Substitutions in a minibinder for a Frankia sigma factor

The target is a putative RNA polymerase ECF-subfamily sigma factor from Frankia: MSGLPERSRALSFPSVWPSEVEKLFDDNAARLRGYLLSVGCPEPDVDDVIQDSILIVARRYASLDRPEMVRTYWYRIASRLAWKLLKERRDRSLPGDPADYLQALPDPVEGAVDPDGRQAALALVHRLPLRQRQVLWLRVVVGFGEAETAEVLQISVGTVKSQFSDAKKNLRKFVEGSGETREEGTN

The starting design is a 64-residue minibinder: GLRERIRALERLIRQVRGLIQIQKANAPYVSESARDDAQDVLNLLEDAYRDLRVELREARAAAA

The predicted pose of the binder on its target:
């Protein structure tokens, strides 16, 4: 029952957790945080998502059929919690494209004052549709394979492949205008 | 404008290079296909950067 008064500062967990879950948290929490921010989870909520999701992992760890997949499992739980929060915060329950949610959100790295200009660089990535951004981030930044990415997002491997290909094409267009302004019609 | 796009692209390239270095440090946790994918993205961005740099040089030459 002591979780509530220490929630915002409770970085250490009781040692009753399996040591594998403690190691998972220590090795991966920062990278998971970056992923959640990149897909639009508001910074005030992201630490709660991480804490809530790792507690679910810790509670279920002993009963996992495939404990070597626990990292993928954690990302899946965290992604679902973050998505639920994003949906609830839109109030009107916009039924539309995930990209509509992104346009309503502030920059996802707002809490990370980044002197190297990472926020400006990530703004280019945020022009990708949400599914493409999720796939790109999980494959490139987190380093999941196609099967692991499919498991996290609960989509087919074929969809992961096609979304990654489309993400690369769109990223190039957003970054440069392709050297020819054929599809943008600007200047 | 064009100069702003080049600056943004330079920052993104630095970010992706940094991520590739992090992946090298965490090789046991990163699949080989994920390393290939990160390198593909870097190559794509570097190609775009070279194209934009050429475009800037041509625009400056035409304005002279």
């Amino acid at each position: 029952m002591s979780g509530l008064p220490e929630r915002s500062r409770a970085l250490s967990f009781p040692s009753v957790w399996p040591s594998e879950v403690e190691k998972l948290f220590d090795d991966n929490a920062a990278r998971l945080r970056g992923y959640l921010l990149s897909v639009g989870c508001p910074e005030p909520d992201v630490d709660d998502v991480i804490q809530d999701s790792i507690l679910i992992v810790a509670r279920r760890y002993a009963s996992l059929d495939r404990p070597e997949m626990v990292r993928t499992y954690w990302y899946r739980i965290a992604s679902r919690l973050a998505w639920k929060l994003l949906k609830e915060r839109r109030d009107r329950s916009l039924p539309g494209d995930p990209a509509d949610y992104l346009q309503a959100l502030p920059d996802p790295v707002e809490g990370a004052v980044d002197p190297d200009g990472r926020q400006a660089a990530l703004a280019l990535v945020h022009r990708l549709p949400l599914r493409q951004r999720q796939v790109l981030w999980l494959r490139v930044v987190v380093g999941f394979g196609e099967a692991e990415t499919a498991e996290v997002l609960q989509i087919s491997v074929g969809t992961v492949k096609s979304q990654f290909s489309d993400a690369k094409k769109n990223l190039r267009k957003f970054v440069e205008g392709s050297g020819e302004t054929r599809e943008e019609g600007t200047n | 404008g064009l100069r702003e796009r080049i600056r943004a692209l330079e920052r993104l390239i630095r970010q992706v290079r940094g991520l590739i270095q992090i992946q090298k440090a965490n090789a046991p946790y990163v699949s080989e296909s994920a390393r290939d994918d990160a390198q593909d993205v870097l190559n794509l961005l570097e190609d775009a950067y070279r194209d934009l740099r050429v475009e800037l040089r041509e625009a400056r030459a035409a304005a002279a």

The site lies mainly in the target's C-terminal portion, where nonpolar residues such as Leu124, Val141, Phe164, Leu171 and Val175 are bordered by the basic Arg139, Lys168 and Arg172. The binder covers it with two helices. The first lays Leu12 against target Ala121 and Leu124, and the second lays Val41, Leu44 and Leu45 along the stretch from target Lys168 to Val175. In the connecting loop, binder Ser31 makes a backbone-to-backbone hydrogen bond with target Gly143.

Nothing here is measured: all structures and binding effects are computational predictions. Each variant is built on and compared with the best design so far, called the template.

Variant 1. Asp37 to Tyr. In the binder's second helix, Asp37 forms a salt bridge with target Arg139 and rests against Phe164. Predicted binding after the substitution is reduced. The variant has no reliable placement on the target, so its contacts cannot be read. An aromatic ring could in principle pack with Phe164, but Tyr gives up the negative charge that pairs with Arg139, a likely cost. The template keeps Asp37.

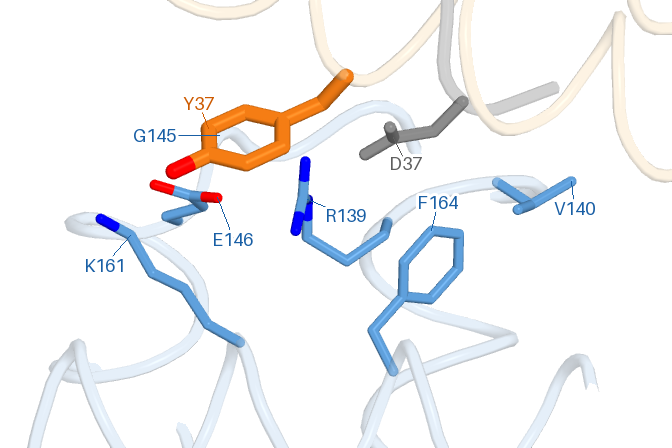
Binder Asp37 to Tyr near target Arg139 and Phe164, with the old side chain in gray, the new one in orange and target residues in blue. Each close-up shows one of several predicted models, with close polar atoms joined by dashes; the description keeps to bonds found in a majority of the models.

Variant 2. Asp37 to Lys reverses the charge of the binder residue paired with target Arg139. Carrying Lys37, the binder is predicted to be impaired relative to the template. Its position on the target is uncertain. A positive side chain cannot replace the salt bridge and may be repelled by the arginine, so Asp37 stays.

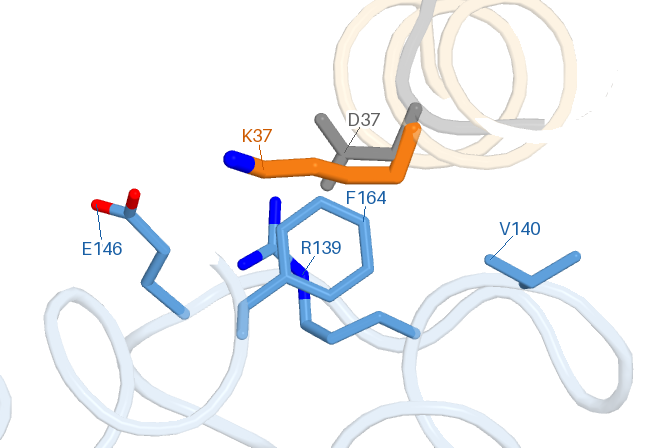
Binder Asp37 to Lys, shown with target Arg139, Glu146 and Phe164.

Variant 3. Arg14 to Lys. Arg14, in the binder's first helix, only grazes target Asp116. The computed call for this substitution is essentially no change in binding. Lys14 has no persistent contact with the target. The positive charge is conserved and the original contact is marginal, which probably leaves little to lose. The template retains Arg14.

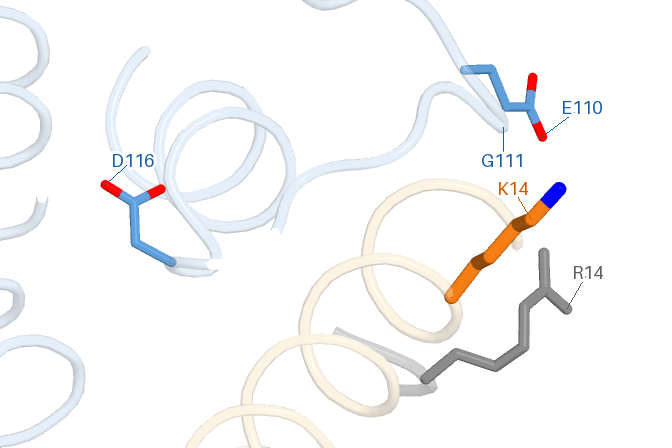
Binder Arg14 to Lys, shown with target Glu110, Gly111 and Asp116.

Variant 4. Leu9 to Tyr. Leu9, also in the binder's first helix, lies against target Val175. With Tyr9 in place, the target is predicted to be engaged less well than by the template. No dependable bound arrangement emerges. Leucine against valine is a compact nonpolar pairing, and a larger, rigid ring with a polar tip may not fit the same space. Leu9 is kept.

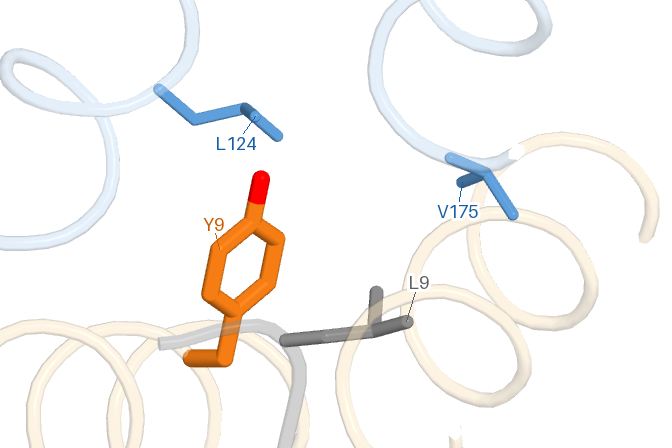
Binder Leu9 to Tyr, shown with target Leu124 and Val175.

Variant 5. Tyr29 to Gln. At the end of the binder's first helix, Tyr29 hydrogen bonds to target Asp27 and makes a backbone hydrogen bond with target Arg71. Given Gln29, the expected binding is about unaltered. The glutamine just brushes Arg71, and both hydrogen bonds are gone. These bonds apparently contribute little in this template, perhaps because water can satisfy polar groups at the edge of an interface. The substitution is not adopted.

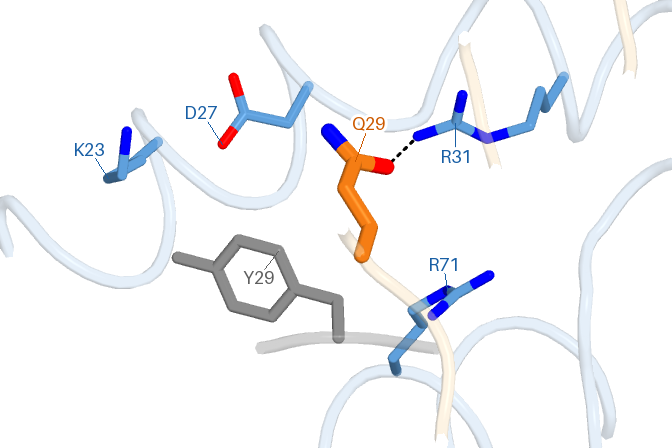
Binder Tyr29 to Gln, shown with target Asp27, Arg31 and Arg71.

Variant 6. Asp37 to Glu keeps the binder's negative charge opposite target Arg139 and Phe164 but lengthens the side chain by one methylene. With Glu37, modelled binding comes out weaker than for the template. The complex is too uncertain to assign contacts. Charge alone is evidently not enough, and the short reach of Asp may be what places the carboxylate well against Arg139. Asp37 remains.

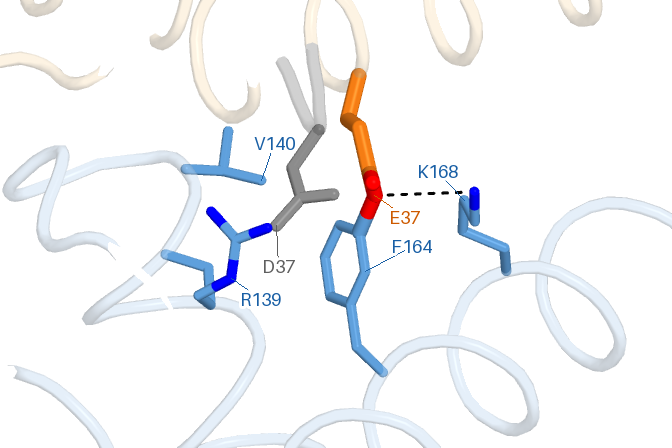
Binder Asp37 to Glu, shown with target Arg139, Phe164 and Lys168.

Variant 7. Asp37 to Met puts a flexible, nonpolar side chain where the binder meets target Arg139 and Phe164. Binding after this substitution is predicted to be reduced. The variant does not settle convincingly on the site. Methionine often packs well with aromatic rings, but any such benefit seems insufficient to replace a well-placed ion pair. The template is unchanged.

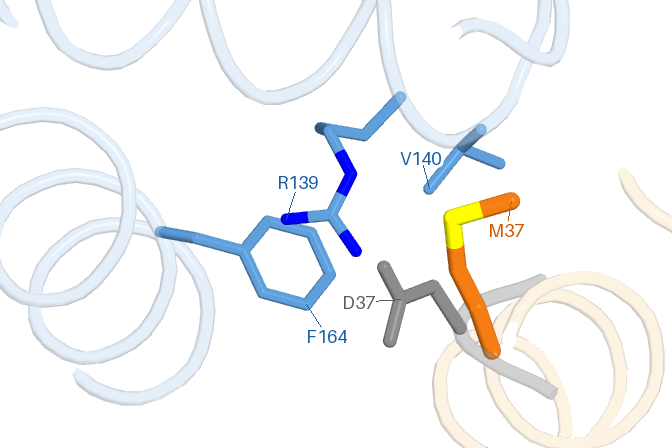
Binder Asp37 to Met, shown with target Arg139, Val140 and Phe164.

Variant 8. Asp37 to Trp exchanges the binder's partner for target Arg139 and Phe164 for the largest side chain. Carrying Trp37, the binder is impaired in computed binding. Again there is no trustworthy placement. The indole has no charge to offer the arginine and probably needs more room than this position allows. It is not carried forward.

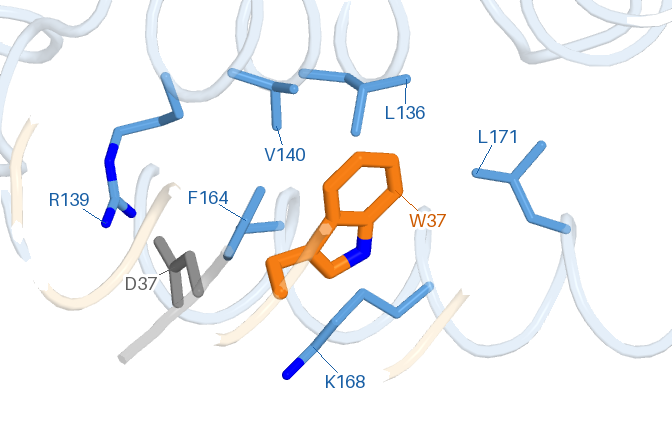
Binder Asp37 to Trp, shown with target Leu136, Arg139, Val140 and Phe164.

Variant 9. Gly1 to Ser. The binder's N-terminal glycine has no lasting contact with the target. The predicted call for this substitution is a gain in binding. Ser1 makes no lasting contact either, so the interface does not explain the result. Serine can cap the start of a helix, but such an effect is conjecture here. The Ser1 variant becomes the template.

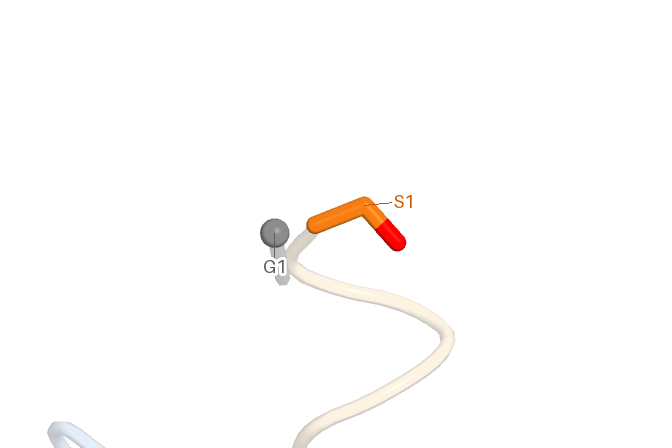
Binder Gly1 to Ser, with no target residue near enough to be drawn.

Variant 10. Tyr29 to His. In the current template, binder Tyr29 both hydrogen bonds to and leans on target Asp27, and it has the backbone hydrogen bond with Arg71. With His29 in place, predicted engagement of the target is worse than for the template. Histidine keeps the Arg71 bond but loses Asp27. That loss is an incomplete explanation, since Gln29 also lacks the Asp27 contact and is tolerated, albeit in the earlier template. Tyr29 stays.

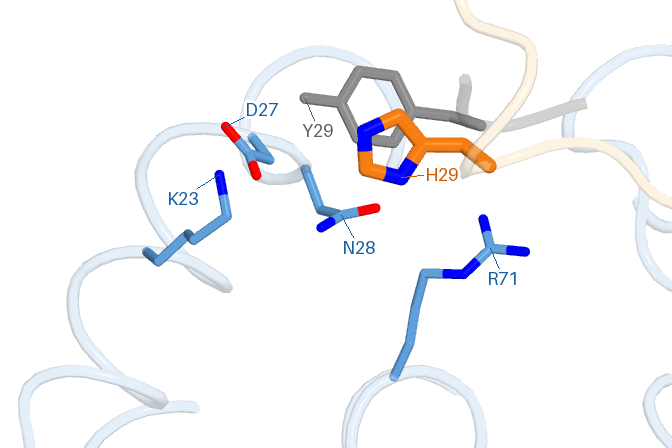
Binder Tyr29 to His, shown with target Asp27, Asn28 and Arg71.

Variant 11. Asp37 to Leu. Binder Asp37 still pairs with target Arg139 and touches Phe164. Given Leu37, the expected binding is greatly diminished. No reliable complex is obtained. Leucine branches at the same carbon as aspartate but is nonpolar, which suggests that a roughly similar shape is no more sufficient than the same charge. Asp37 is retained.

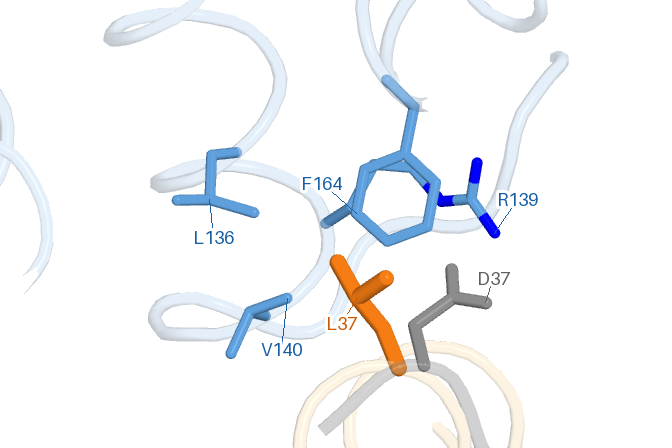
Binder Asp37 to Leu, shown with target Leu136, Arg139 and Phe164.

Variant 12. Arg5 to Trp. Near the start of the binder's first helix, Arg5 hydrogen bonds to the backbone of target Glu176 and lies against Gly177. With Trp5, predicted binding comes out much weaker than for the template. The binder's location becomes uncertain. A long, flexible hydrogen bond donor suits exposed backbone carbonyls near the end of a target helix, and a rigid indole probably cannot reach them in the same way. The template keeps Arg5.

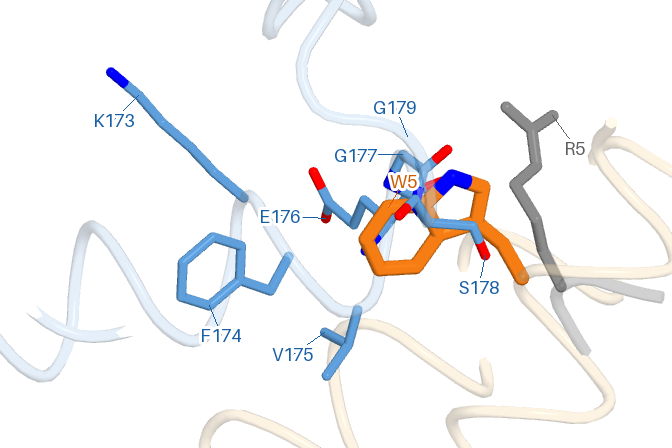
Binder Arg5 to Trp, shown with target Val175, Glu176 and Gly177.

Variant 13. Asp40 to Met. Asp40, in the binder's second helix, makes only glancing contact with target Lys168. Computed binding after the substitution is sharply reduced, and the variant has no well-defined bound position. So light a contact does not account for so large an effect. One possibility is that the negative charge helps at a distance, since this face of the target carries several basic residues. Asp40 is kept.

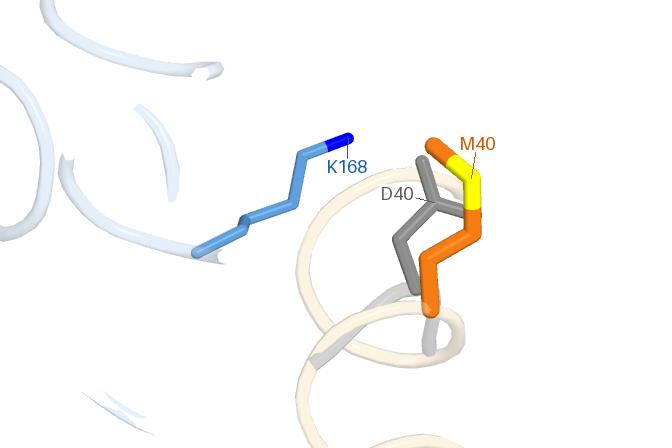
Binder Asp40 to Met, shown with target Lys168.

Variant 14. Asp37 to Tyr is now made in the Ser1 template, where binder Asp37 has the same partners, target Arg139 and Phe164. Carrying Tyr37, this binder is predicted to be severely impaired. As in variant 1, no credible placement results. The likely need for a short acidic side chain thus holds with either N-terminal residue, and Asp37 stays.

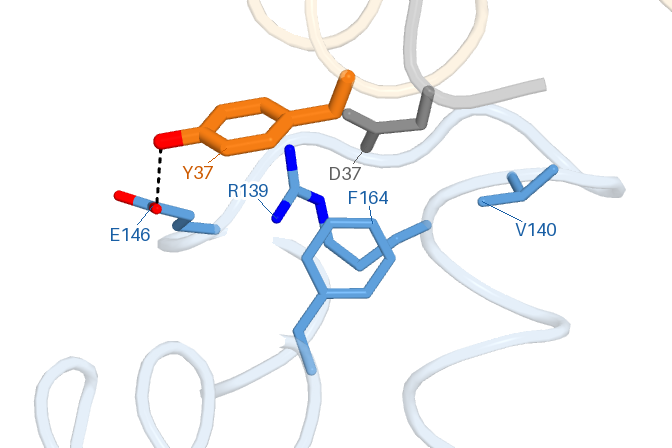
Binder Asp37 to Tyr in the Ser1 template, shown with target Arg139, Glu146 and Phe164.

Variant 15. Ala34 to Asn. Early in the binder's second helix, Ala34 sits against target Gly143. The predicted call for this substitution is a large gain in binding. Asn34 hydrogen bonds to the backbone of target Arg139 and Phe144, makes a further hydrogen bond to Arg139, and fits against both residues and Gly145. An amide can both donate and accept hydrogen bonds, so it plausibly satisfies polar groups around this target loop that a methyl group cannot.

The binder also shifts on the target. Its Gln15 now meets target Ala123 and Leu124, and its Val16 meets Val175. Meanwhile binder Leu9 leaves Val175, Leu19 leaves Val141, and Gln23 loses a hydrogen bond to the backbone of Val140. The gain may reflect this resettling as well as the new bonds. The variant becomes the template.

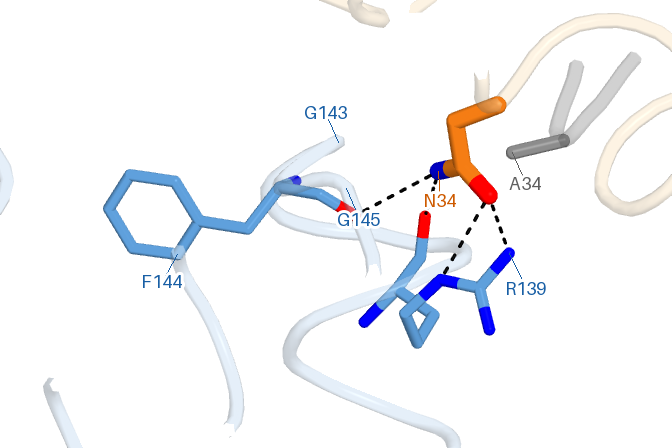
Binder Ala34 to Asn, shown with target Arg139, Gly143, Phe144 and Gly145.

Variant 16. Val30 to Ala. In the binder's connecting loop, Val30 rests on target Gly143. With Ala30 in place, the target is predicted to be engaged about as well as by the template. Alanine still reaches Gly143, so valine's extra methyl groups seem dispensable. Elsewhere, binder Asp40 gains a salt bridge with target Lys168 and Asn34 loses touch with Gly145, with no clear net effect. Val30 is retained.

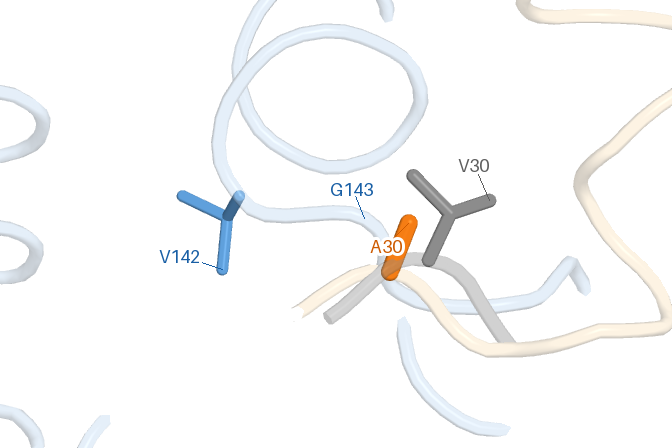
Binder Val30 to Ala, shown with target Val142 and Gly143.

The best design overall is variant 15, which carries Gly1 to Ser and Ala34 to Asn: SLRERIRALERLIRQVRGLIQIQKANAPYVSESNRDDAQDVLNLLEDAYRDLRVELREARAAAA

Its predicted binding is far better than that of the starting design, and its interface is modelled with confidence.

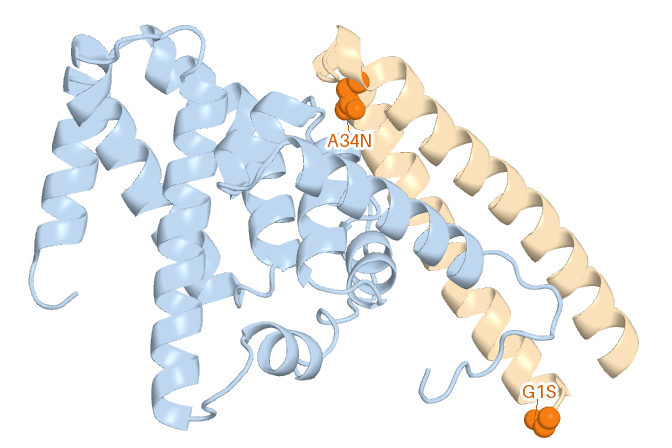
The whole final complex, with the target in pale blue, the binder in pale orange and the side chains that differ from the start as orange spheres.

For this target, the predictions favor a polar anchor around its Arg139 and the loop from Gly143 to Gly145. The binder supplies a short amide at position 34, a short carboxylate at position 37 and a backbone hydrogen bond from Ser31. Position 37 appears to need both the charge and the length of Asp, since Glu, Lys, Met, Leu, Tyr and Trp all lower predicted binding.

Beside the anchor, the final model favors mostly aliphatic packing. Binder Val16 and Ala48 meet target Val175, Leu19 meets Ala121 and Leu124, Ile22 meets Val141, Val41 meets Val140 and Phe164, and Leu45 meets Leu171. These positions are not varied, so their preferences are inferred from the structure alone.

The predictions argue against Trp at binder position 5, Tyr at 9, His at 29 and Met at 40, although all four are tested before the shift that accompanies Asn34. They tolerate Lys14, Gln29 and Ala30, and they favor Ser1 for no reason visible at the interface.